# Nanobody replacements against a ribonuclease P protein

A phenylalanine on a helix, beside a β-sheet and a lysine-rich loop, marks this site on the ribonuclease P protein component from Bacteroidia.

Target sequence: MEKTLPTFDIQNRRFTLKKEERLRSKIIINKLFSEGESFLSYPLKIVYLNTKLPVKNKVQVGFSVSKKSFKNAVKRNLLKRRMKEAYRLNKHTLLETGADTQWAIFIIFIGKEILDYKSIEQSMKKALLRCTKITLTEK

Starting nanobody: EVQLVESGGGLVQPGGSLRLSCVGSGRFFSASSLGWYRQAPGQEPEFLARISSSGIIVYADSVKGRFTISRDLAKSTVYLQMDYLKPEDTAVYYCNAFWREDFDDAWGQGTQVTVSS

The predicted pose of the binder on its target:
Amino acid sequence: MEKTLPTFDIQNRRFTLKKEERLRSKIIINKLFSEGESFLSYPLKIVYLNTKLPVKNKVQVGFSVSKKSFKNAVKRNLLKRRMKEAYRLNKHTLLETGADTQWAIFIIFIGKEILDYKSIEQSMKKALLRCTKITLTEK
Amino acid sequence: EVQLVESGGGLVQPGGSLRLSCVGSGRFFSASSLGWYRQAPGQEPEFLARISSSGIIVYADSVKGRFTISRDLAKSTVYLQMDYLKPEDTAVYYCNAFWREDFDDAWGQGTQVTVSS
């Protein structure tokens, strides 16, 4: 019986955005928004910080939508679902860093209107490529 | 509505200095994280500096040591002091205010900075 084991990254890409990948620590989130750097991949704003995480994962990520632009929670949840799916399908490049650094990342939709999945995914791909470059250059 | 207005841009020689100012809404100013970004033609916006509502300052590595962010809450103003300017600093400079509780931004219209001989 022959078994071909894919890498852990490939298996993680195929299944879910796991609980351990979600940034939920209030302490780390406060530190992230106080000390983190940011960049734009419109309609996304990315806030990131090199910091130790309470898990062995290299990255924990959070998602939000501007409440001023979208007062309706149903619309905000739709946009968050699209962001999470785009991240889930494209996170593999980010998770393949060779460094032993850890990163807290928050991804915020700052657009003024509902955008389709394709538009969000294009911006997510750009954002994650840029995050990968950042994580590869940090020691 | 929150409005931000940048000023202080212009033409400067390499090695020169400029101070940018951004005037905004008073009450919201003290509750927001204030920052500066720039955008050169054909490029994505670049983060430069931020001062949080609690006064913690962050700089991008590309400008650390050359740029200084500060604020005057009584005047509802945030500043960017730019020293030792280089041609690659040529861009439109934008002021930003961010409210974490609502995940919301306000942006100015931008001020042009051109560094050339």
């Amino acid at each position: 019986m022959e078994k071909t084991l894919p890498t852990f990254d490939i298996q993680n890409r195929r299944f879910t955005l796991k609980k351990e990948e979600r940034l939920r620590s209030k302490i780390i989130i406060n530190k992230l928004f106080s000390e983190g750097e940011s960049f734009l991949s419109y309609p996304l704003k990315i806030v990131y910080l090199n910091t130790k995480l309470p898990v062995k994962n290299k990255v924990q990520v959070g998602f939000s939508v501007s409440k001023k632009s979208f007062k309706n929670a149903v619309k905000r949840n739709l946009l968050k679902r699209r962001m999470k799916e785009a991240y889930r399908l494209n996170k593999h490049t980010l998770l393949e860093t060779g460094a032993d650094t850890q990163w807290a990342i928050f991804i915020i939709f700052i657009g003024k209107e509902i955008l389709d999945y394709k538009s969000i995914e294009q911006s997510m791909k750009k954002a994650l490529l840029r995050c990968t470059k950042i994580t590869l250059t940090e020691k | 509505e929150v409005q931000l207005v940048e000023s202080g841009g212009g033409l400067v020689q390499p090695g020169g200095s400029l101070r940018l100012s951004c005037v905004g809404s008073g009450r919201f100013f003290s509750a927001s994280s204030l920052g500066w970004y720039r955008q050169a033609p054909g490029q994505e916006p670049e983060f430069l500096a931020r001062i949080s509502s609690s006064g913690i300052i962050v700089y991008a590595d590309s400008v650390k040591g050359r740029f200084t962010i500060s604020r005057d809450l009584a005047k509802s103003t945030v500043y960017l002091q730019m020293d030792y300017l280089k041609p690659e600093d040529t861009a439109v400079y934008y002021c930003n205010a961010f409210w974490r509780e609502d995940f919301d931004d306000a942006w100015g219209q931008g001020t042009q900075v051109t560094v050339s001989s």

All structures and binding outcomes here are computed, not measured. Numbering runs sequentially along each chain, not by an antibody scheme. Each mutant carries nanobody replacements made on the template, the best design so far.

## Tyrosine 59 to lysine, phenylalanine 103 to histidine

Tyr59 in CDR2 grazes target Glu37, while Phe103 in CDR3 rests against target Ser64, Phe106 and Ile108. Predicted binding is sharply reduced. No reliable pose emerges, possibly because histidine is too polar for this largely hydrophobic patch.

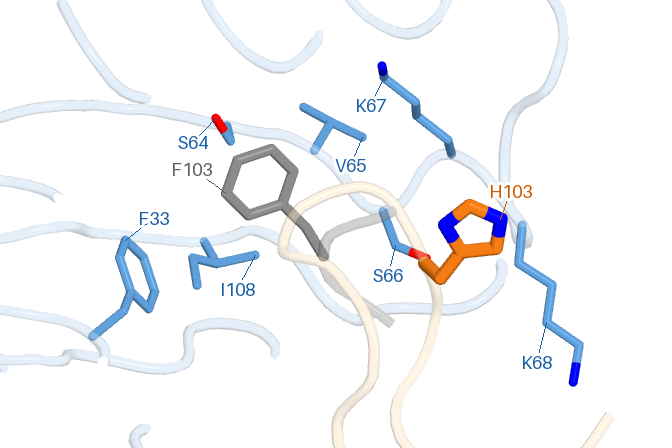
Phenylalanine 103 (gray) to histidine (orange), overlaid on the template pose near target Ser64 and Ile108 (blue). The close-ups each come from a single predicted structure, whose polar contacts are dashed; the text counts only contacts that most of the models share.

## Arginine 100 to leucine, aspartate 104 to glutamate

In CDR3, Arg100 lies along target Ile29, Asn30 and Phe33, hydrogen-bonding to Asn30. Asp104 hydrogen-bonds to target Ser66 and touches Lys68. The modelled interaction gets weaker. The new contacts are uncertain, but leucine cannot supply arginine's side-chain hydrogen bond.

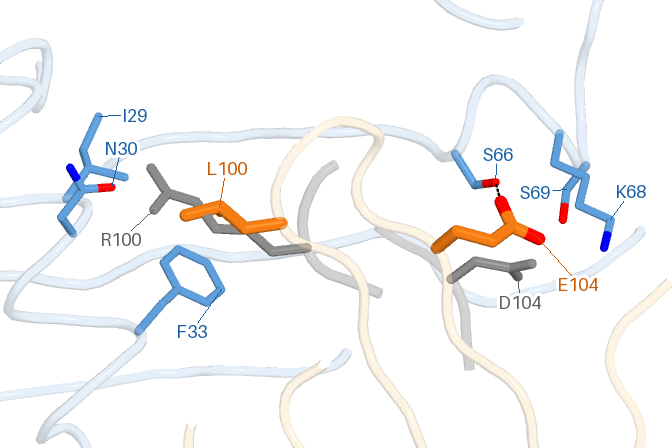
Arginine 100 to leucine and aspartate 104 to glutamate, with target Asn30, Phe33 and Ser66.

## Isoleucine 56 to serine, aspartate 105 to phenylalanine

Ile56 in CDR2 touches target Ser34, and Asp105 in CDR3 forms a salt bridge with target Lys45. Predicted binding is greatly reduced, with no dependable pose. Losing the charge pair is one plausible cause, and serine's smaller packing surface is another.

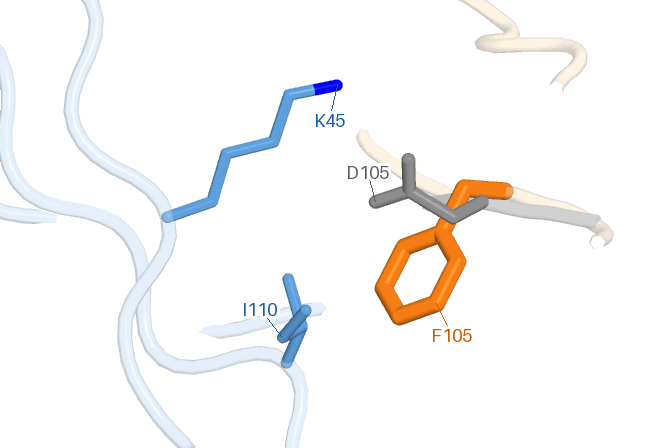
Aspartate 105 to phenylalanine, overlaid on the template pose near target Lys45 and Ile110.

## Arginine 50 to threonine, isoleucine 56 to tryptophan, phenylalanine 98 to glutamine

Arg50 in CDR2 hydrogen-bonds to the target backbone at Phe33, Ser34 and Gly36. Ile56 meets target Ser34, and Phe98 in CDR3 contacts target Phe33 and Ile108. The modelled interaction gets much weaker and its geometry becomes unclear. Threonine probably cannot reach that backbone, and glutamine gives up aromatic packing.

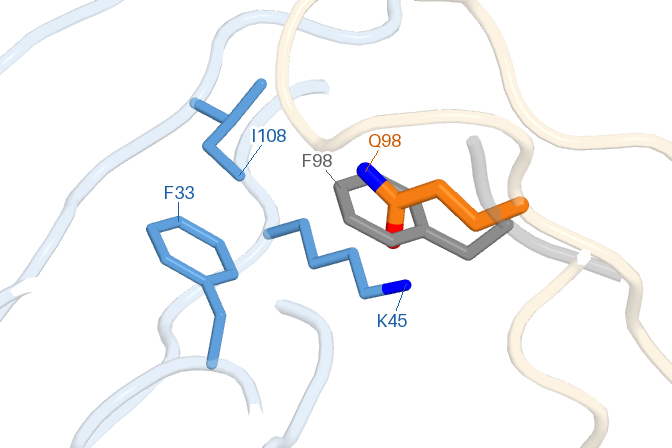
Phenylalanine 98 to glutamine, overlaid on the template pose near target Phe33 and Ile108.

## Serine 33 to leucine, glutamate 101 to aspartate, aspartate 104 to glutamate

Ser33 in CDR1 has no consistent partner, Glu101 brushes target Lys67, and Asp104 engages target Ser66 and Lys68. Predicted binding is improved, and this mutant becomes the template.

Leu33 just reaches target Phe33, Asp101 makes no lasting contact, and Glu104 keeps Lys68 but not the Ser66 bond. Elsewhere, Asn96 gains a hydrogen bond to target Lys45, Tyr37 meets target Leu40, and Val58 moves from target Glu35 to Glu37. Phe47 leaves target Glu37, and Arg50 loses its bond to target Phe33. The gain may reflect this resettling and cannot be assigned to one replacement. Glutamate 104 is tolerated here, which suggests that leucine 100 caused the earlier loss.

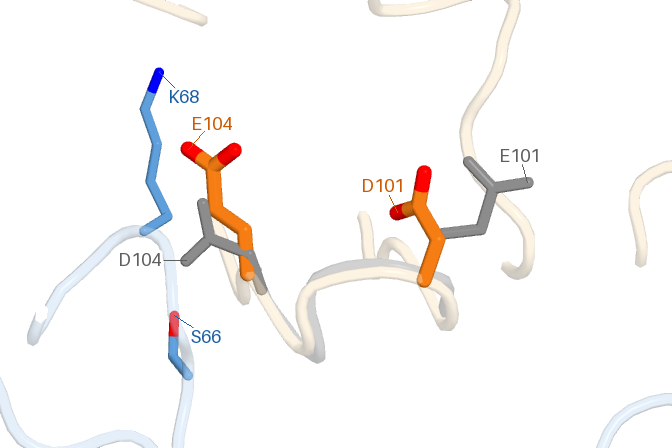
Aspartate 104 to glutamate and glutamate 101 to aspartate, with target Ser66 and Lys68.

## Serine 52 to leucine, serine 54 to alanine, asparagine 96 to glutamate

Both CDR2 serines skim target Ser34, while Asn96 in CDR3 hydrogen-bonds to target Lys45. The result is a far weaker modelled interaction with no trustworthy pose. Glutamate could in principle pair with lysine, so the contacts offer no clear explanation.

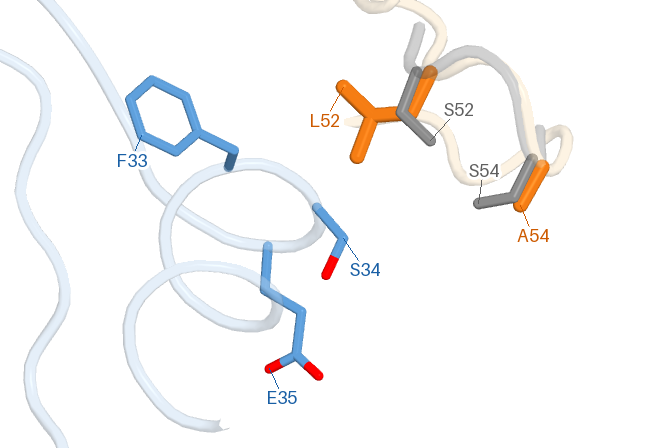
Serine 52 to leucine and serine 54 to alanine, with target Phe33, Ser34 and Glu35.

## Serine 54 to threonine, aspartate 102 to valine, phenylalanine 103 to tyrosine

Ser54 grazes target Ser34, and Asp102 bonds backbone to backbone with target Lys67. Phe103 sits against target Ser64, Ser66, Phe106 and Ile108, with a backbone hydrogen bond to Ser66. Predicted binding is strongly reduced.

Thr54 and Val102 preserve the old contacts, but Tyr103 loses target Ser66, and binder Asp61 approaches the like-charged target Glu37. Tyrosine's added hydroxyl may fit poorly here.

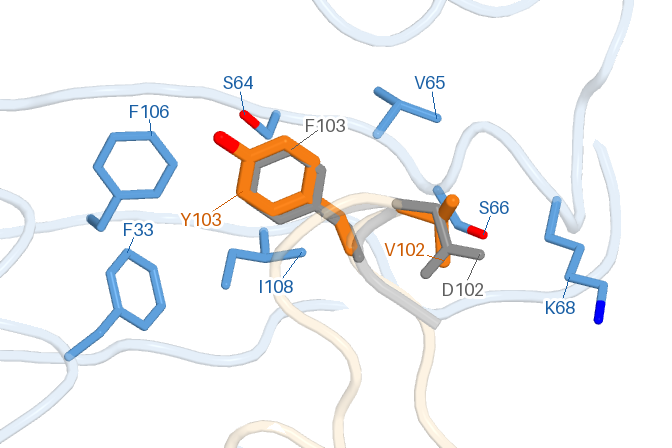
Phenylalanine 103 to tyrosine and aspartate 102 to valine, with target Ser66, Phe106 and Ile108.

## Phenylalanine 103 to glutamate, glutamate 104 to glutamine, aspartate 105 to leucine

Phe103 covers the hydrophobic patch, Glu104 touches target Lys68, and Asp105 pairs with target Lys45 while contacting Ile110. The modelled interaction gets far weaker. Placement is unreliable, probably because a charge lands on nonpolar surface while the salt bridge disappears.

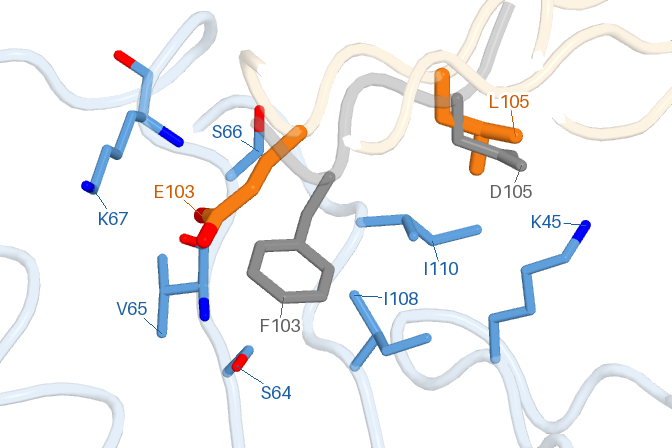
Phenylalanine 103 to glutamate and aspartate 105 to leucine, overlaid on the template pose near target Lys45 and Ile108.

## Aspartate 102 to tyrosine, aspartate 105 to asparagine

Asp102 holds target Lys67 through the backbone, and Asp105 offsets the charge of target Lys45. Predicted binding is heavily reduced, leaving the pose unresolved. Removing both acids likely lessens attraction to this lysine-rich surface, even though asparagine keeps aspartate's shape.

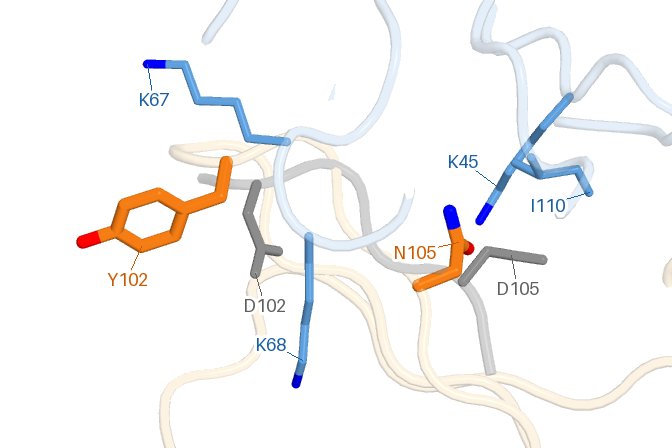
Aspartate 105 to asparagine and aspartate 102 to tyrosine, with target Lys45 and Lys67.

## Tyrosine 59 to aspartate, phenylalanine 98 to aspartate, arginine 100 to asparagine

Tyr59 now lacks a steady partner. Phe98 touches target Phe33, Lys45 and Ile108, and Arg100 lines the target helix. The modelled interaction is much weaker, without a credible pose. Short polar side chains at 98 and 100 presumably leave target Phe33 poorly covered.

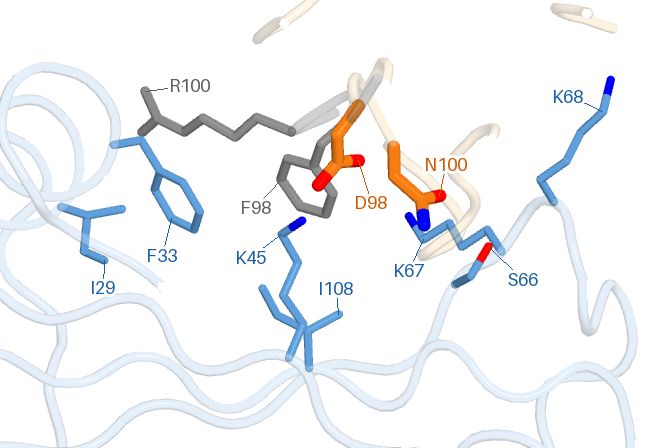
Arginine 100 to asparagine and phenylalanine 98 to aspartate, overlaid on the template pose near target Phe33 and Ile108.

## Tyrosine 59 to histidine, arginine 100 to phenylalanine, phenylalanine 103 to methionine

Tyr59 makes no regular contact, Arg100 bonds to target Asn30, and Phe103 lies against target Phe106 and Ile108. A large reduction in predicted binding follows. The pose is uncertain, but hydrophobicity alone may not substitute for arginine's hydrogen bond or phenylalanine's flat ring.

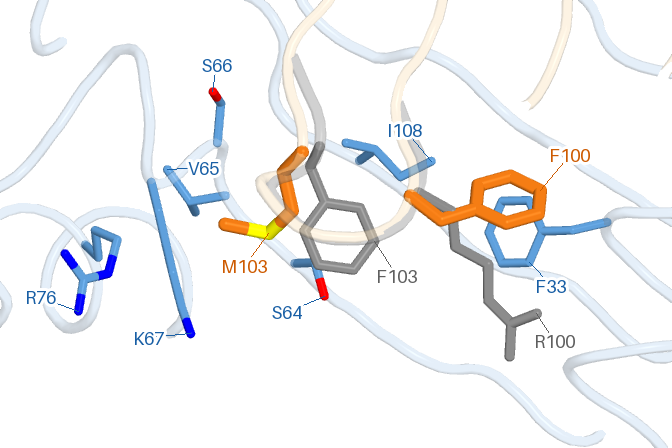
Phenylalanine 103 to methionine and arginine 100 to phenylalanine, overlaid on the template pose near target Phe33 and Ile108.

## Leucine 33 to glutamate, phenylalanine 103 to tyrosine

Binder Leu33 lightly touches target Phe33, and Phe103 spans target Ser66 and the hydrophobic patch. Predicted binding is markedly reduced, and no clear pose results. The tyrosine hydroxyl is again suspect, as is a charge beside the target's aromatic ring.

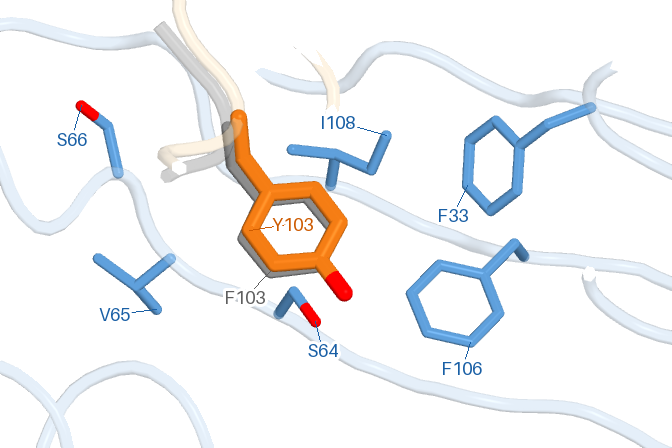
Phenylalanine 103 to tyrosine, with target Ser64, Phe106 and Ile108.

## Serine 52 to threonine, valine 58 to lysine

In CDR2, Ser52 brushes target Ser34 and Val58 leans on target Glu37. The modelled interaction gets much stronger, and both replacements pass into the template.

Thr52 grazes target Phe33 and Ser34, Lys58 lies against target Glu35, and Arg100 loses touch with target Ile29. Lysine plausibly suits this acidic stretch, although no salt bridge appears and threonine may share the credit.

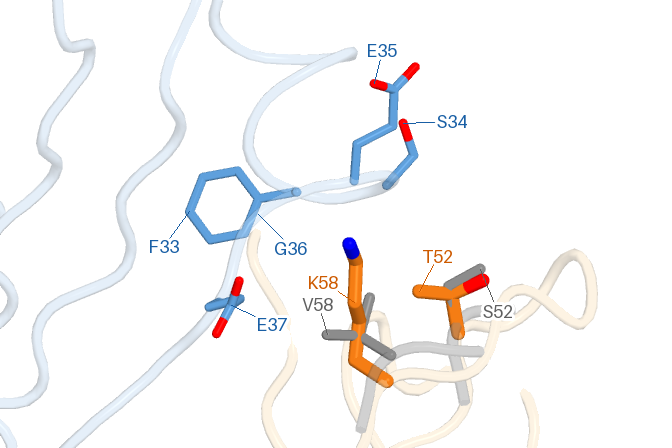
Valine 58 to lysine and serine 52 to threonine, with target Ser34, Glu35 and Glu37.

## Asparagine 96 to lysine, aspartate 105 to threonine

Asn96 and Asp105 both engage target Lys45. Predicted binding is steeply reduced. The nanobody shifts: Lys96 bonds to the backbone of target Phe33, Thr105 finds no stable partner, and framework residues Tyr37, Pro45 and Glu44 lose their hold on target Leu40 and Lys126. Removing an acid and adding a positive charge near target Lys45 likely drives the move.

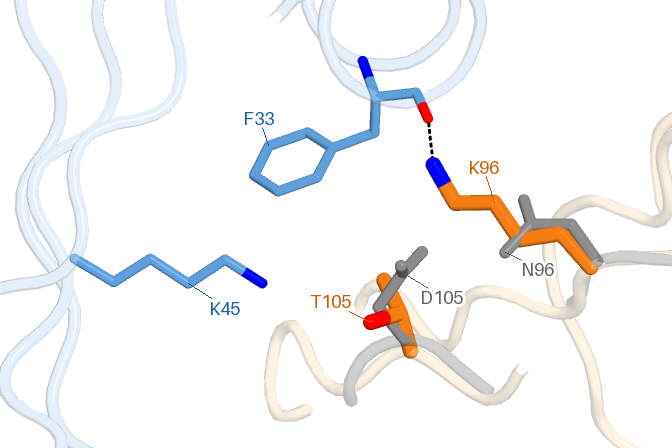
Aspartate 105 to threonine and asparagine 96 to lysine near target Phe33 and Lys45, with the template overlaid on the mutant's pose.

## Aspartate 102 to tyrosine, phenylalanine 103 to tyrosine, glutamate 104 to aspartate

Asp102, Phe103 and Glu104 run along the target loop at Lys67, Ser66 and Lys68, respectively. The modelled interaction becomes far weaker.

Tyr102 keeps the backbone bond, and Asp104 gains a hydrogen bond to target Ser66 and a salt bridge with target Lys112. However, Tyr103 loses Ser66, while Asn96 and Asp105 lose their bonds to target Lys45. The new contacts apparently cannot repay those losses.

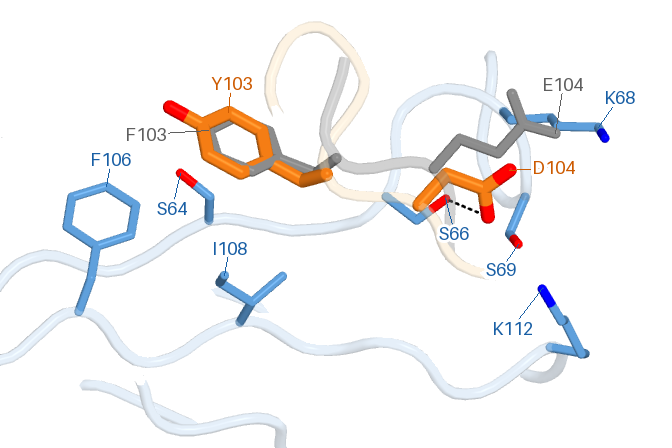
Phenylalanine 103 to tyrosine and glutamate 104 to aspartate, with target Ser66, Phe106 and Lys112.

## The final design and the target's preferences

The best design combines serine 33 to leucine, serine 52 to threonine, valine 58 to lysine, glutamate 101 to aspartate and aspartate 104 to glutamate. Its predicted binding is greatly improved over the start, and its interface is modelled with confidence.

Final nanobody: EVQLVESGGGLVQPGGSLRLSCVGSGRFFSASLLGWYRQAPGQEPEFLARITSSGIIKYADSVKGRFTISRDLAKSTVYLQMDYLKPEDTAVYYCNAFWRDDFEDAWGQGTQVTVSS

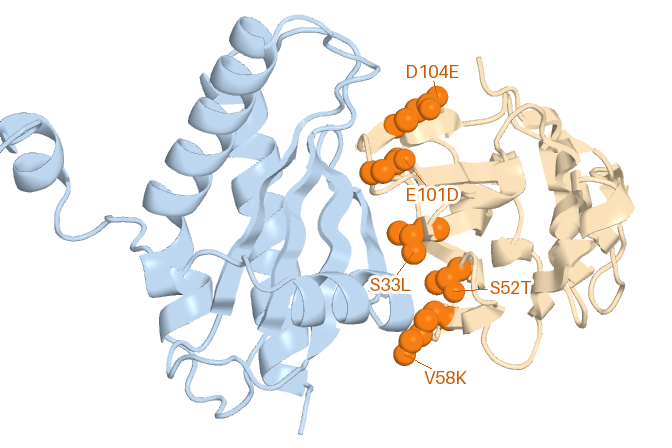
The final complex, with the target pale blue, the nanobody pale orange and the replaced side chains as orange spheres.

The predictions favor a CDR3 with phenylalanines at 98 and 103 over target Phe33, Phe106 and Ile108, arginine at 100 against the helix, and Asn96 and Asp105 holding target Lys45. Binder Arg50 reaches the target backbone, while the framework covers target Leu40 and pairs Glu44 with target Lys126. The predicted gains come around this core, the largest with threonine at 52 together with lysine at 58, beside the target's acidic stretch.

Because every mutant combines replacements, preferences at single positions remain inferences. On that basis, the predictions argue against polar residues at binder position 98, charges at 96, losing the arginine at 100 or the acid at 105, and even the modest step to tyrosine at 103.